# Nanobody mutations against a 4-vinyl reductase 4VR domain-containing protein

The target was a 4-vinyl reductase 4VR domain-containing protein from unclassified Deltaproteobacteria.

Target sequence: MKPRTELDVSSEDHQKAFTETSFLLEILTKTIGNVVGRSAPSLGVNAGRQMAKRMPIYLKDPELPEVLAAIANQMKAGFEIEYVCDETGAELSINRCTIREVCQNRGLALGEQTCTMFHYYLAGIAAELHGCATRPGDAAVGEECKFRLTSGRRLR

Starting nanobody, numbered sequentially: QVQLVESGGGLVQAGDSLRLSCAASGRTSSLYAMAWFRQAPGKEREFVAAITWRRGRTYYADSVRGRFTISKDNAKNTVNLRMNSLKSEDTAIYYCAASKRFSLNKYTRDDFYDYWGQGTQVTVSS

Folding the sequences together gives this model.
Amino acid sequence: MKPRTELDVSSEDHQKAFTETSFLLEILTKTIGNVVGRSAPSLGVNAGRQMAKRMPIYLKDPELPEVLAAIANQMKAGFEIEYVCDETGAELSINRCTIREVCQNRGLALGEQTCTMFHYYLAGIAAELHGCATRPGDAAVGEECKFRLTSGRRLR
Amino acid sequence: QVQLVESGGGLVQAGDSLRLSCAASGRTSSLYAMAWFRQAPGKEREFVAAITWRRGRTYYADSVRGRFTISKDNAKNTVNLRMNSLKSEDTAIYYCAASKRFSLNKYTRDDFYDYWGQGTQVTVSS
Repeated sequence: MKPRTELDVSSEDHQKAFTETSFLLEILTKTIGNVVGRSAPSLGVNAGRQMAKRMPIYLKDPELPEVLAAIANQMKAGFEIEYVCDETGAELSINRCTIREVCQNRGLALGEQTCTMFHYYLAGIAAELHGCATRPGDAAVGEECKFRLTSGRRLR
Repeated sequence: QVQLVESGGGLVQAGDSLRLSCAASGRTSSLYAMAWFRQAPGKEREFVAAITWRRGRTYYADSVRGRFTISKDNAKNTVNLRMNSLKSEDTAIYYCAASKRFSLNKYTRDDFYDYWGQGTQVTVSS
């Protein structure tokens, strides 16, 4: 009997794969941003809208806190997302972030193309689930992943 | 700002029902949610129930779920707490609170609320 009937993967193999995939993500994101320039935000939002349609999240006419709670739960393996909603949107704080690990593990600048695209990606997910236009504001300078989502007019 | 005035407290017997009201006045247009908290003698203030203005979503502490009902009347800018099957451990000063903010992770914290009423006493005798 041979161990070949089991997947030949280990926890260490998973960590190596995560590291390489994270590096690939950072390089692809930077390259896309350099090529498309001013269109990068709209790509992030569009990717987020498409992802929201594929997530197992089913909300009936939700309020923004319900939308953000669902997103935070769906993504909790890689991200610790906290949020506070008000009449114009929400303040988000990402206290544990796979994207920050990508940047740090490969010596890449924090808070640049990858973090910016991720913020637009989250805005796209929120817009699709909430049914309102949603855009991110600028993140704080430095390593902190704190930013605002602004909700606009209802689209549906 | 916003001023909150509670009413409806009093002395009742265990098993009775009581209805508290909270009237909001002032610059209420930016309020996101209102809540009830309570504080028994010698204990920390604790969350009871909350309601959001837009969709009227309601949230309850486990100790009151199924017995208490929070509701709102947008026309009168009031929030009500109907308390059924009252127990001696429900004896407390009940405070109305309001916030311009809301979070499913933070709505039970009293430091999350911007505006507070003066409180109304509820006493449940055995």

All structures and binding effects here were computed, and none was measured in an experiment.

## CDR1 and CDR3 around target Pro65

Step 1, p.Tyr32Met + p.Arg54Glu + p.Lys100His + p.Phe102Met, was predicted to bind far more weakly than the start. The binder's Tyr32 had rested on target Pro65, Cys85 and Asp86, while Phe102 met Pro65 and hydrogen-bonded backbone to backbone with Cys85. Binder Arg54 and Lys100 had only grazed the target. No reliable pose emerged. Losing both rings beside the proline may have mattered, but no mutation was isolated. The start remained the working design.

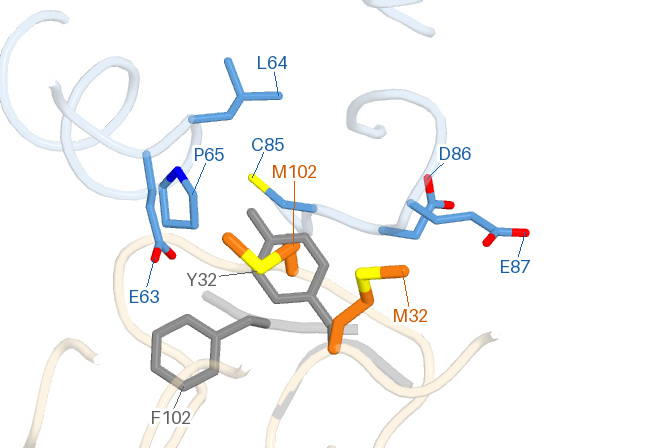
Binder p.Tyr32Met + p.Phe102Met overlaid on the earlier pose, with old side chains gray, new ones orange and target residues, including Pro65, Cys85 and Asp86, blue. The close-ups each come from a single predicted structure, whose polar contacts are dashed; the discussion ignores those that don't recur across predictions.

## CDR2 and the acidic patch

Step 2, p.Tyr32Phe + p.Trp53Leu + p.Arg55Lys + p.Arg57Lys, was predicted to bind more tightly and became the working design. Binder Phe32 kept the tyrosine's contacts, and position 53 had no lasting contact either way. Lys55 preserved the salt bridge to target Asp61, adding packing there and a hydrogen bond to the Pro62 backbone. Lys57 lost arginine's salt bridge to target Glu66 but bonded to the backbone of Lys60 as well as Asp61. Lysine's compact charged tip may suit these backbone oxygens, though the credit belonged to the whole set.

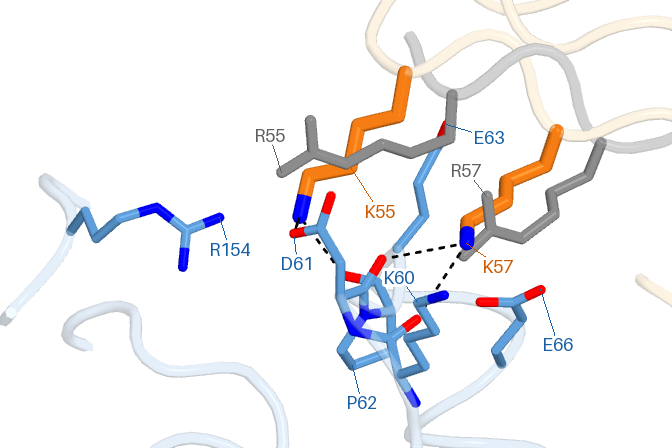
Binder p.Arg55Lys + p.Arg57Lys beside target Lys60, Asp61, Pro62, Glu63, Glu66 and Arg154.

With p.Arg54Gln in step 3, predicted binding was stronger, and the mutation was kept. Both side chains only brushed target Glu63, but binder Lys57 gained a salt bridge to target Glu66, suggesting an indirect effect on the loop.

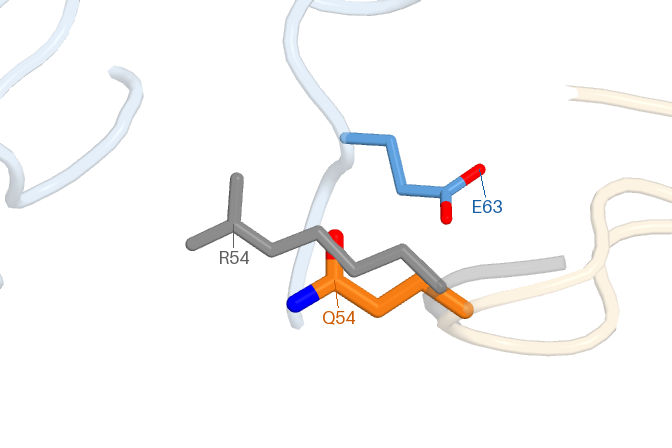
Binder p.Arg54Gln near target Glu63.

Step 4, p.Gln54Arg + p.Tyr107Arg, was predicted to bind better and became the working design. Binder position 54 still only skimmed target Glu63, CDR3 position 107 had no stable contact before or after, and Leu104 stopped touching target Glu66. The contacts did not explain the gain. With Arg54 restored, however, only Arg107 distinguished this design from that of step 2. Extra positive charge may have helped at a distance against this acidic site.

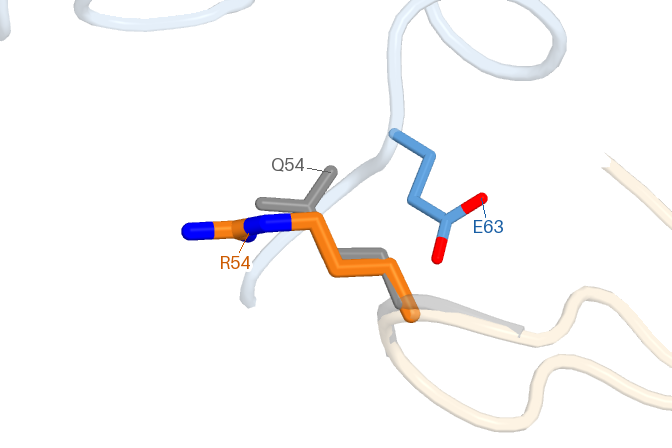
Binder p.Gln54Arg near target Glu63.

Predicted binding was weaker in step 5, p.Phe32Tyr + p.Lys57Ser, so neither was kept. Binder Tyr32 added a contact with target Glu87. Ser57 hydrogen-bonded to target Glu63 but gave up lysine's Glu66 salt bridge and its bonds to the Lys60 and Asp61 backbones. Binder Tyr59 gained a bond to Glu66, while Lys55 lost its Asp61 packing and Glu63 backbone bond. A short, neutral serine probably could not replace lysine's reach and charge.

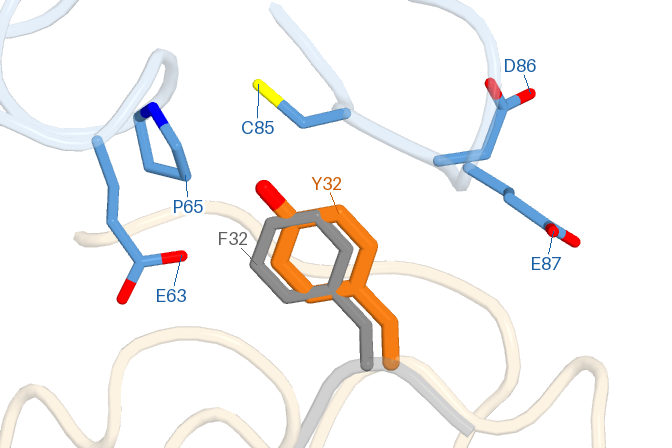
Binder p.Phe32Tyr beside target Pro65, Cys85, Asp86 and Glu87.

## CDR3 along the target strand

Step 6, p.Lys100Glu + p.Ser103Arg + p.Leu104Val + p.Phe112Lys, was predicted to bind much worse and was discarded. Binder Ser103 and Leu104 had hydrogen-bonded to target Tyr83, with Leu104 also lying against Pro65 and Ala69, and Phe112 covering Val84. The variant could not be placed with confidence. It plausibly lost hydrophobic packing and put Glu100 near target Asp86 and Glu87, but the effects were inseparable.

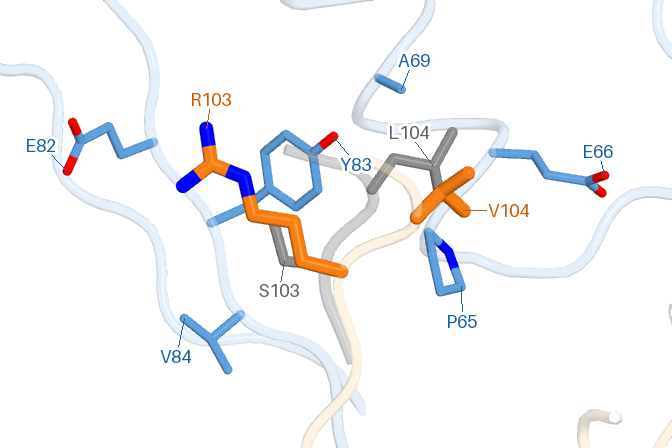
Binder p.Ser103Arg + p.Leu104Val near target Pro65, Ala69, Tyr83 and Val84.

For step 7, p.Phe102Tyr + p.Leu104Phe, predicted binding was far weaker, and the working design stood. Both original binder residues had pressed against target Pro65 while making backbone bonds to the strand at Cys85 and Tyr83. The replacements yielded no dependable pose. An added hydroxyl or a bulkier ring may have crowded the space between helix and strand.

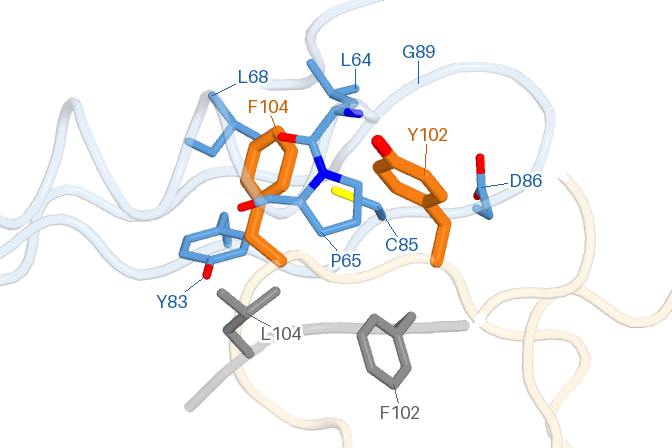
Binder p.Phe102Tyr + p.Leu104Phe overlaid on the earlier pose near target Pro65, Leu68, Tyr83 and Cys85.

Step 8, p.Arg101Asn, was predicted to bind more weakly and was dropped. Binder Asn101 lay against target Val84 just as arginine had, so the contacts offered no explanation. Arginine's length, or its charge near an acidic surface, may have been useful.

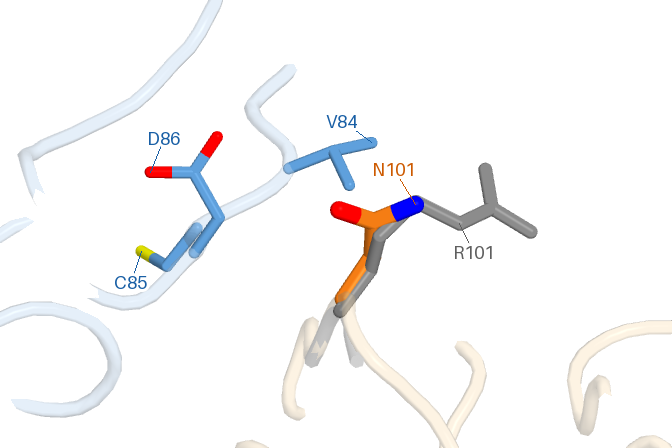
Binder p.Arg101Asn beside target Val84, Cys85 and Asp86.

In step 9, p.Ser103Asp was predicted to bind far worse and was not retained. Binder Asp103 still touched target Tyr83 but lost serine's hydrogen bond to its backbone. Binder Leu104 lost its own bond to Tyr83, although it regained contact with target Glu66. Unlike a hydroxyl, a carboxylate cannot donate a hydrogen bond, which may have loosened this stretch.

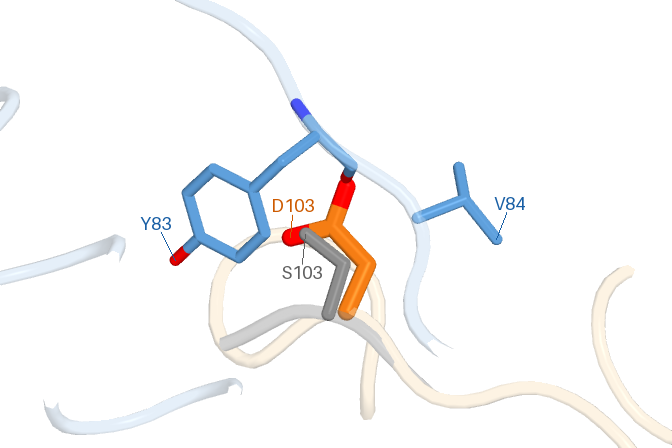
Binder p.Ser103Asp beside target Tyr83 and Val84.

Step 10, p.Arg101Gln + p.Ser103Thr, left predicted binding much weaker and was set aside. Binder Gln101 still met target Val84, and Thr103 kept serine's bond and packing with Tyr83, but binder Phe112 came off Val84. Threonine's extra methyl may have nudged the loop, or the missing arginine may have mattered as in step 8.

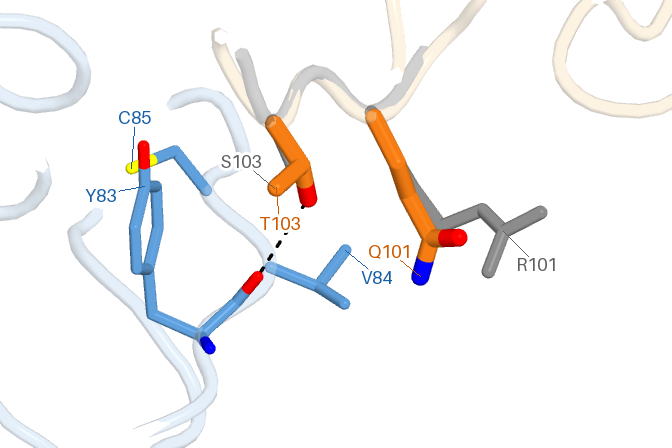
Binder p.Arg101Gln + p.Ser103Thr beside target Tyr83, Val84 and Cys85.

## CDR1 and CDR2 beside the target's carboxylates

Step 11, p.Phe32Glu + p.Tyr59Phe, was predicted to bind far more weakly and was rejected. Binder Phe32 had covered target Pro65, Cys85 and Asp86, whereas Tyr59 had scarcely reached Glu66. The new pose was uncertain. Replacing a ring with a negative charge beside Asp86 seemed the likelier cause, though it was not tested alone.

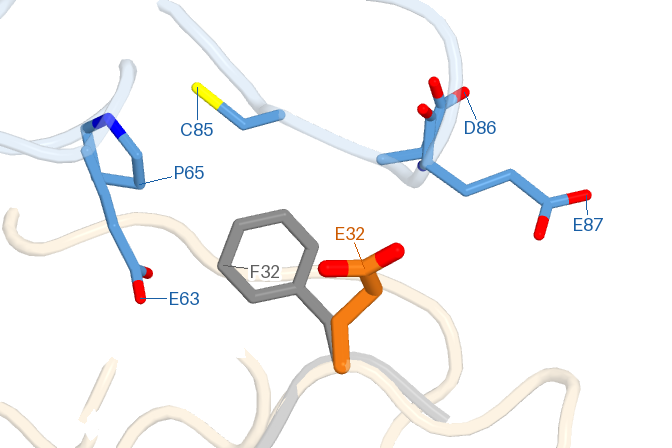
Binder p.Phe32Glu overlaid on the earlier pose near target Pro65, Cys85, Asp86 and Glu87.

Predicted binding was also far weaker with step 12, p.Lys55Asp + p.Tyr59Arg, and the working design stayed. No credible pose remained. Binder Lys55 had sat between target Asp61 and Glu63, so aspartate would probably be repelled, even though it removed a like charge near target Arg154. The part played by Arg59 was unresolved.

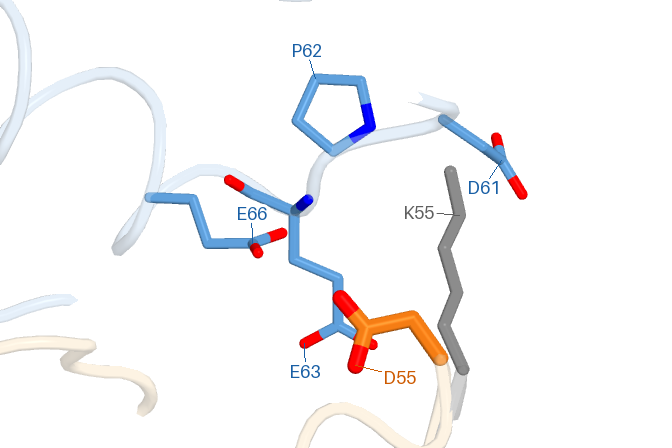
Binder p.Lys55Asp overlaid on the earlier pose near target Asp61, Pro62, Glu63 and Glu66.

## CDR2 and CDR3 at target Glu63 and the strand

Step 13, p.Thr52Gln + p.Leu104Phe, was predicted to bind much worse and was not adopted. Binder Thr52 had nestled against target Glu63 and hydrogen-bonded to it, and Leu104 had fitted against Pro65 and Ala69. The larger pair gave no trustworthy pose. As in step 7, Phe104 may have been too bulky, but both times it came with another mutation.

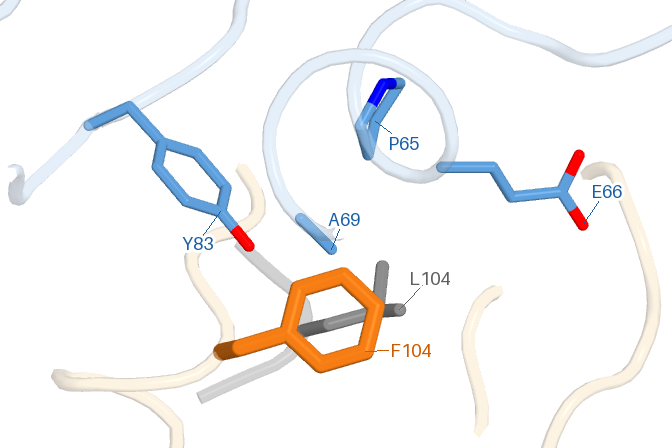
Binder p.Leu104Phe near target Pro65, Glu66, Ala69 and Tyr83.

With p.Ser103Glu in step 14, predicted binding was far weaker, so serine stayed. No convincing pose was found. Like aspartate, glutamate lacks the hydroxyl that had bonded to the backbone of target Tyr83, and it adds bulk and negative charge.

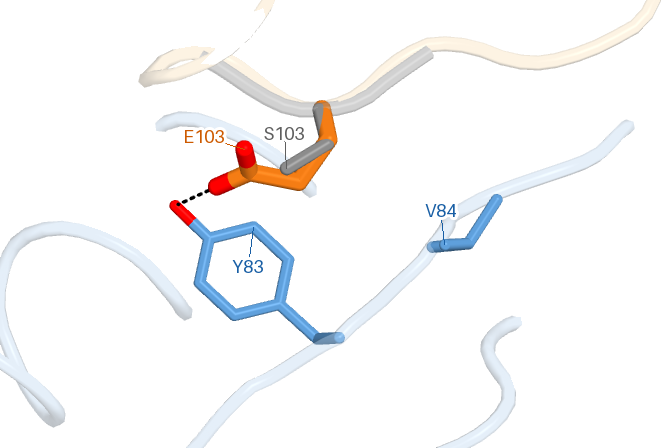
Binder p.Ser103Glu near target Tyr83 and Val84.

Step 15, p.Thr52Gln + p.Arg101Tyr, was predicted to bind far worse and was discarded. The nanobody adopted a different pose. Its Gln52 met target Ala109 and Leu110 instead of Glu63, while Tyr101 lay along target Ala140 to Gly142, Glu144 and Lys146 instead of Val84. New hydrogen bonds to Leu110 and Glu144 apparently did not compensate for the original fit.

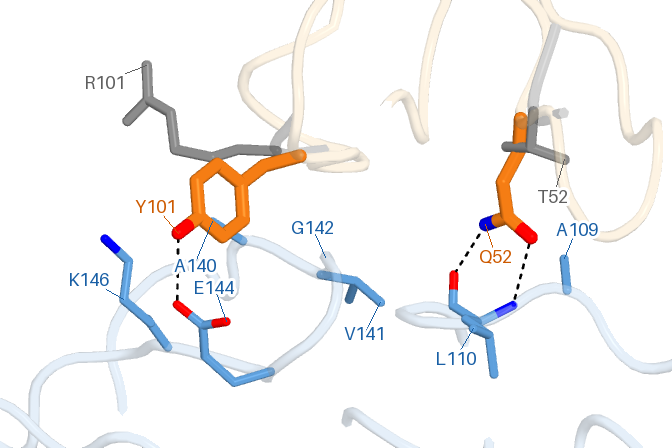
Binder p.Thr52Gln + p.Arg101Tyr, with the old binder overlaid on the new pose, near target Ala109, Leu110, Val141, Glu144 and Lys146.

## The resulting interface

The best design came from step 4 and carried p.Tyr32Phe + p.Trp53Leu + p.Arg55Lys + p.Arg57Lys + p.Tyr107Arg. It was predicted to bind far more tightly than the start, with moderate confidence in the modelled interface.

Final sequence: QVQLVESGGGLVQAGDSLRLSCAASGRTSSLFAMAWFRQAPGKEREFVAAITLRKGKTYYADSVRGRFTISKDNAKNTVNLRMNSLKSEDTAIYYCAASKRFSLNKRTRDDFYDYWGQGTQVTVSS

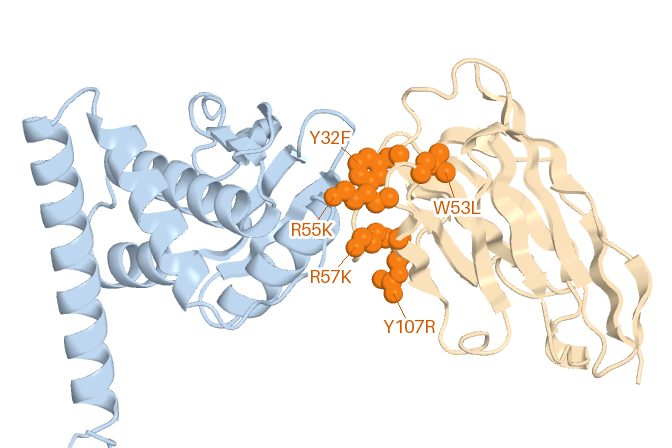
The final complex, with the target pale blue, the binder pale orange and side chains that differ from the start as orange spheres.

At the target's acidic patch of Asp61, Glu63 and Glu66, the predictions favored long, positive side chains at binder positions 55 and 57, lysines in the best design, beside a small hydrogen-bonding Thr52. Around target Pro65, they favored the rings of Phe32 and Phe102 and the aliphatic Leu104. Along the target's Tyr83 to Cys85 strand, they favored backbone bonds from binder Phe102 and Leu104, a small hydroxyl at Ser103, and Arg101, Lys106 and Phe112 against Val84.

The predictions argued against acidic residues at binder position 103 and against asparagine in place of Arg101. Less certainly, because these changes came in combinations, they disfavored acids at 32 and 55, serine at 57 and extra bulk at 52, 102 or 104.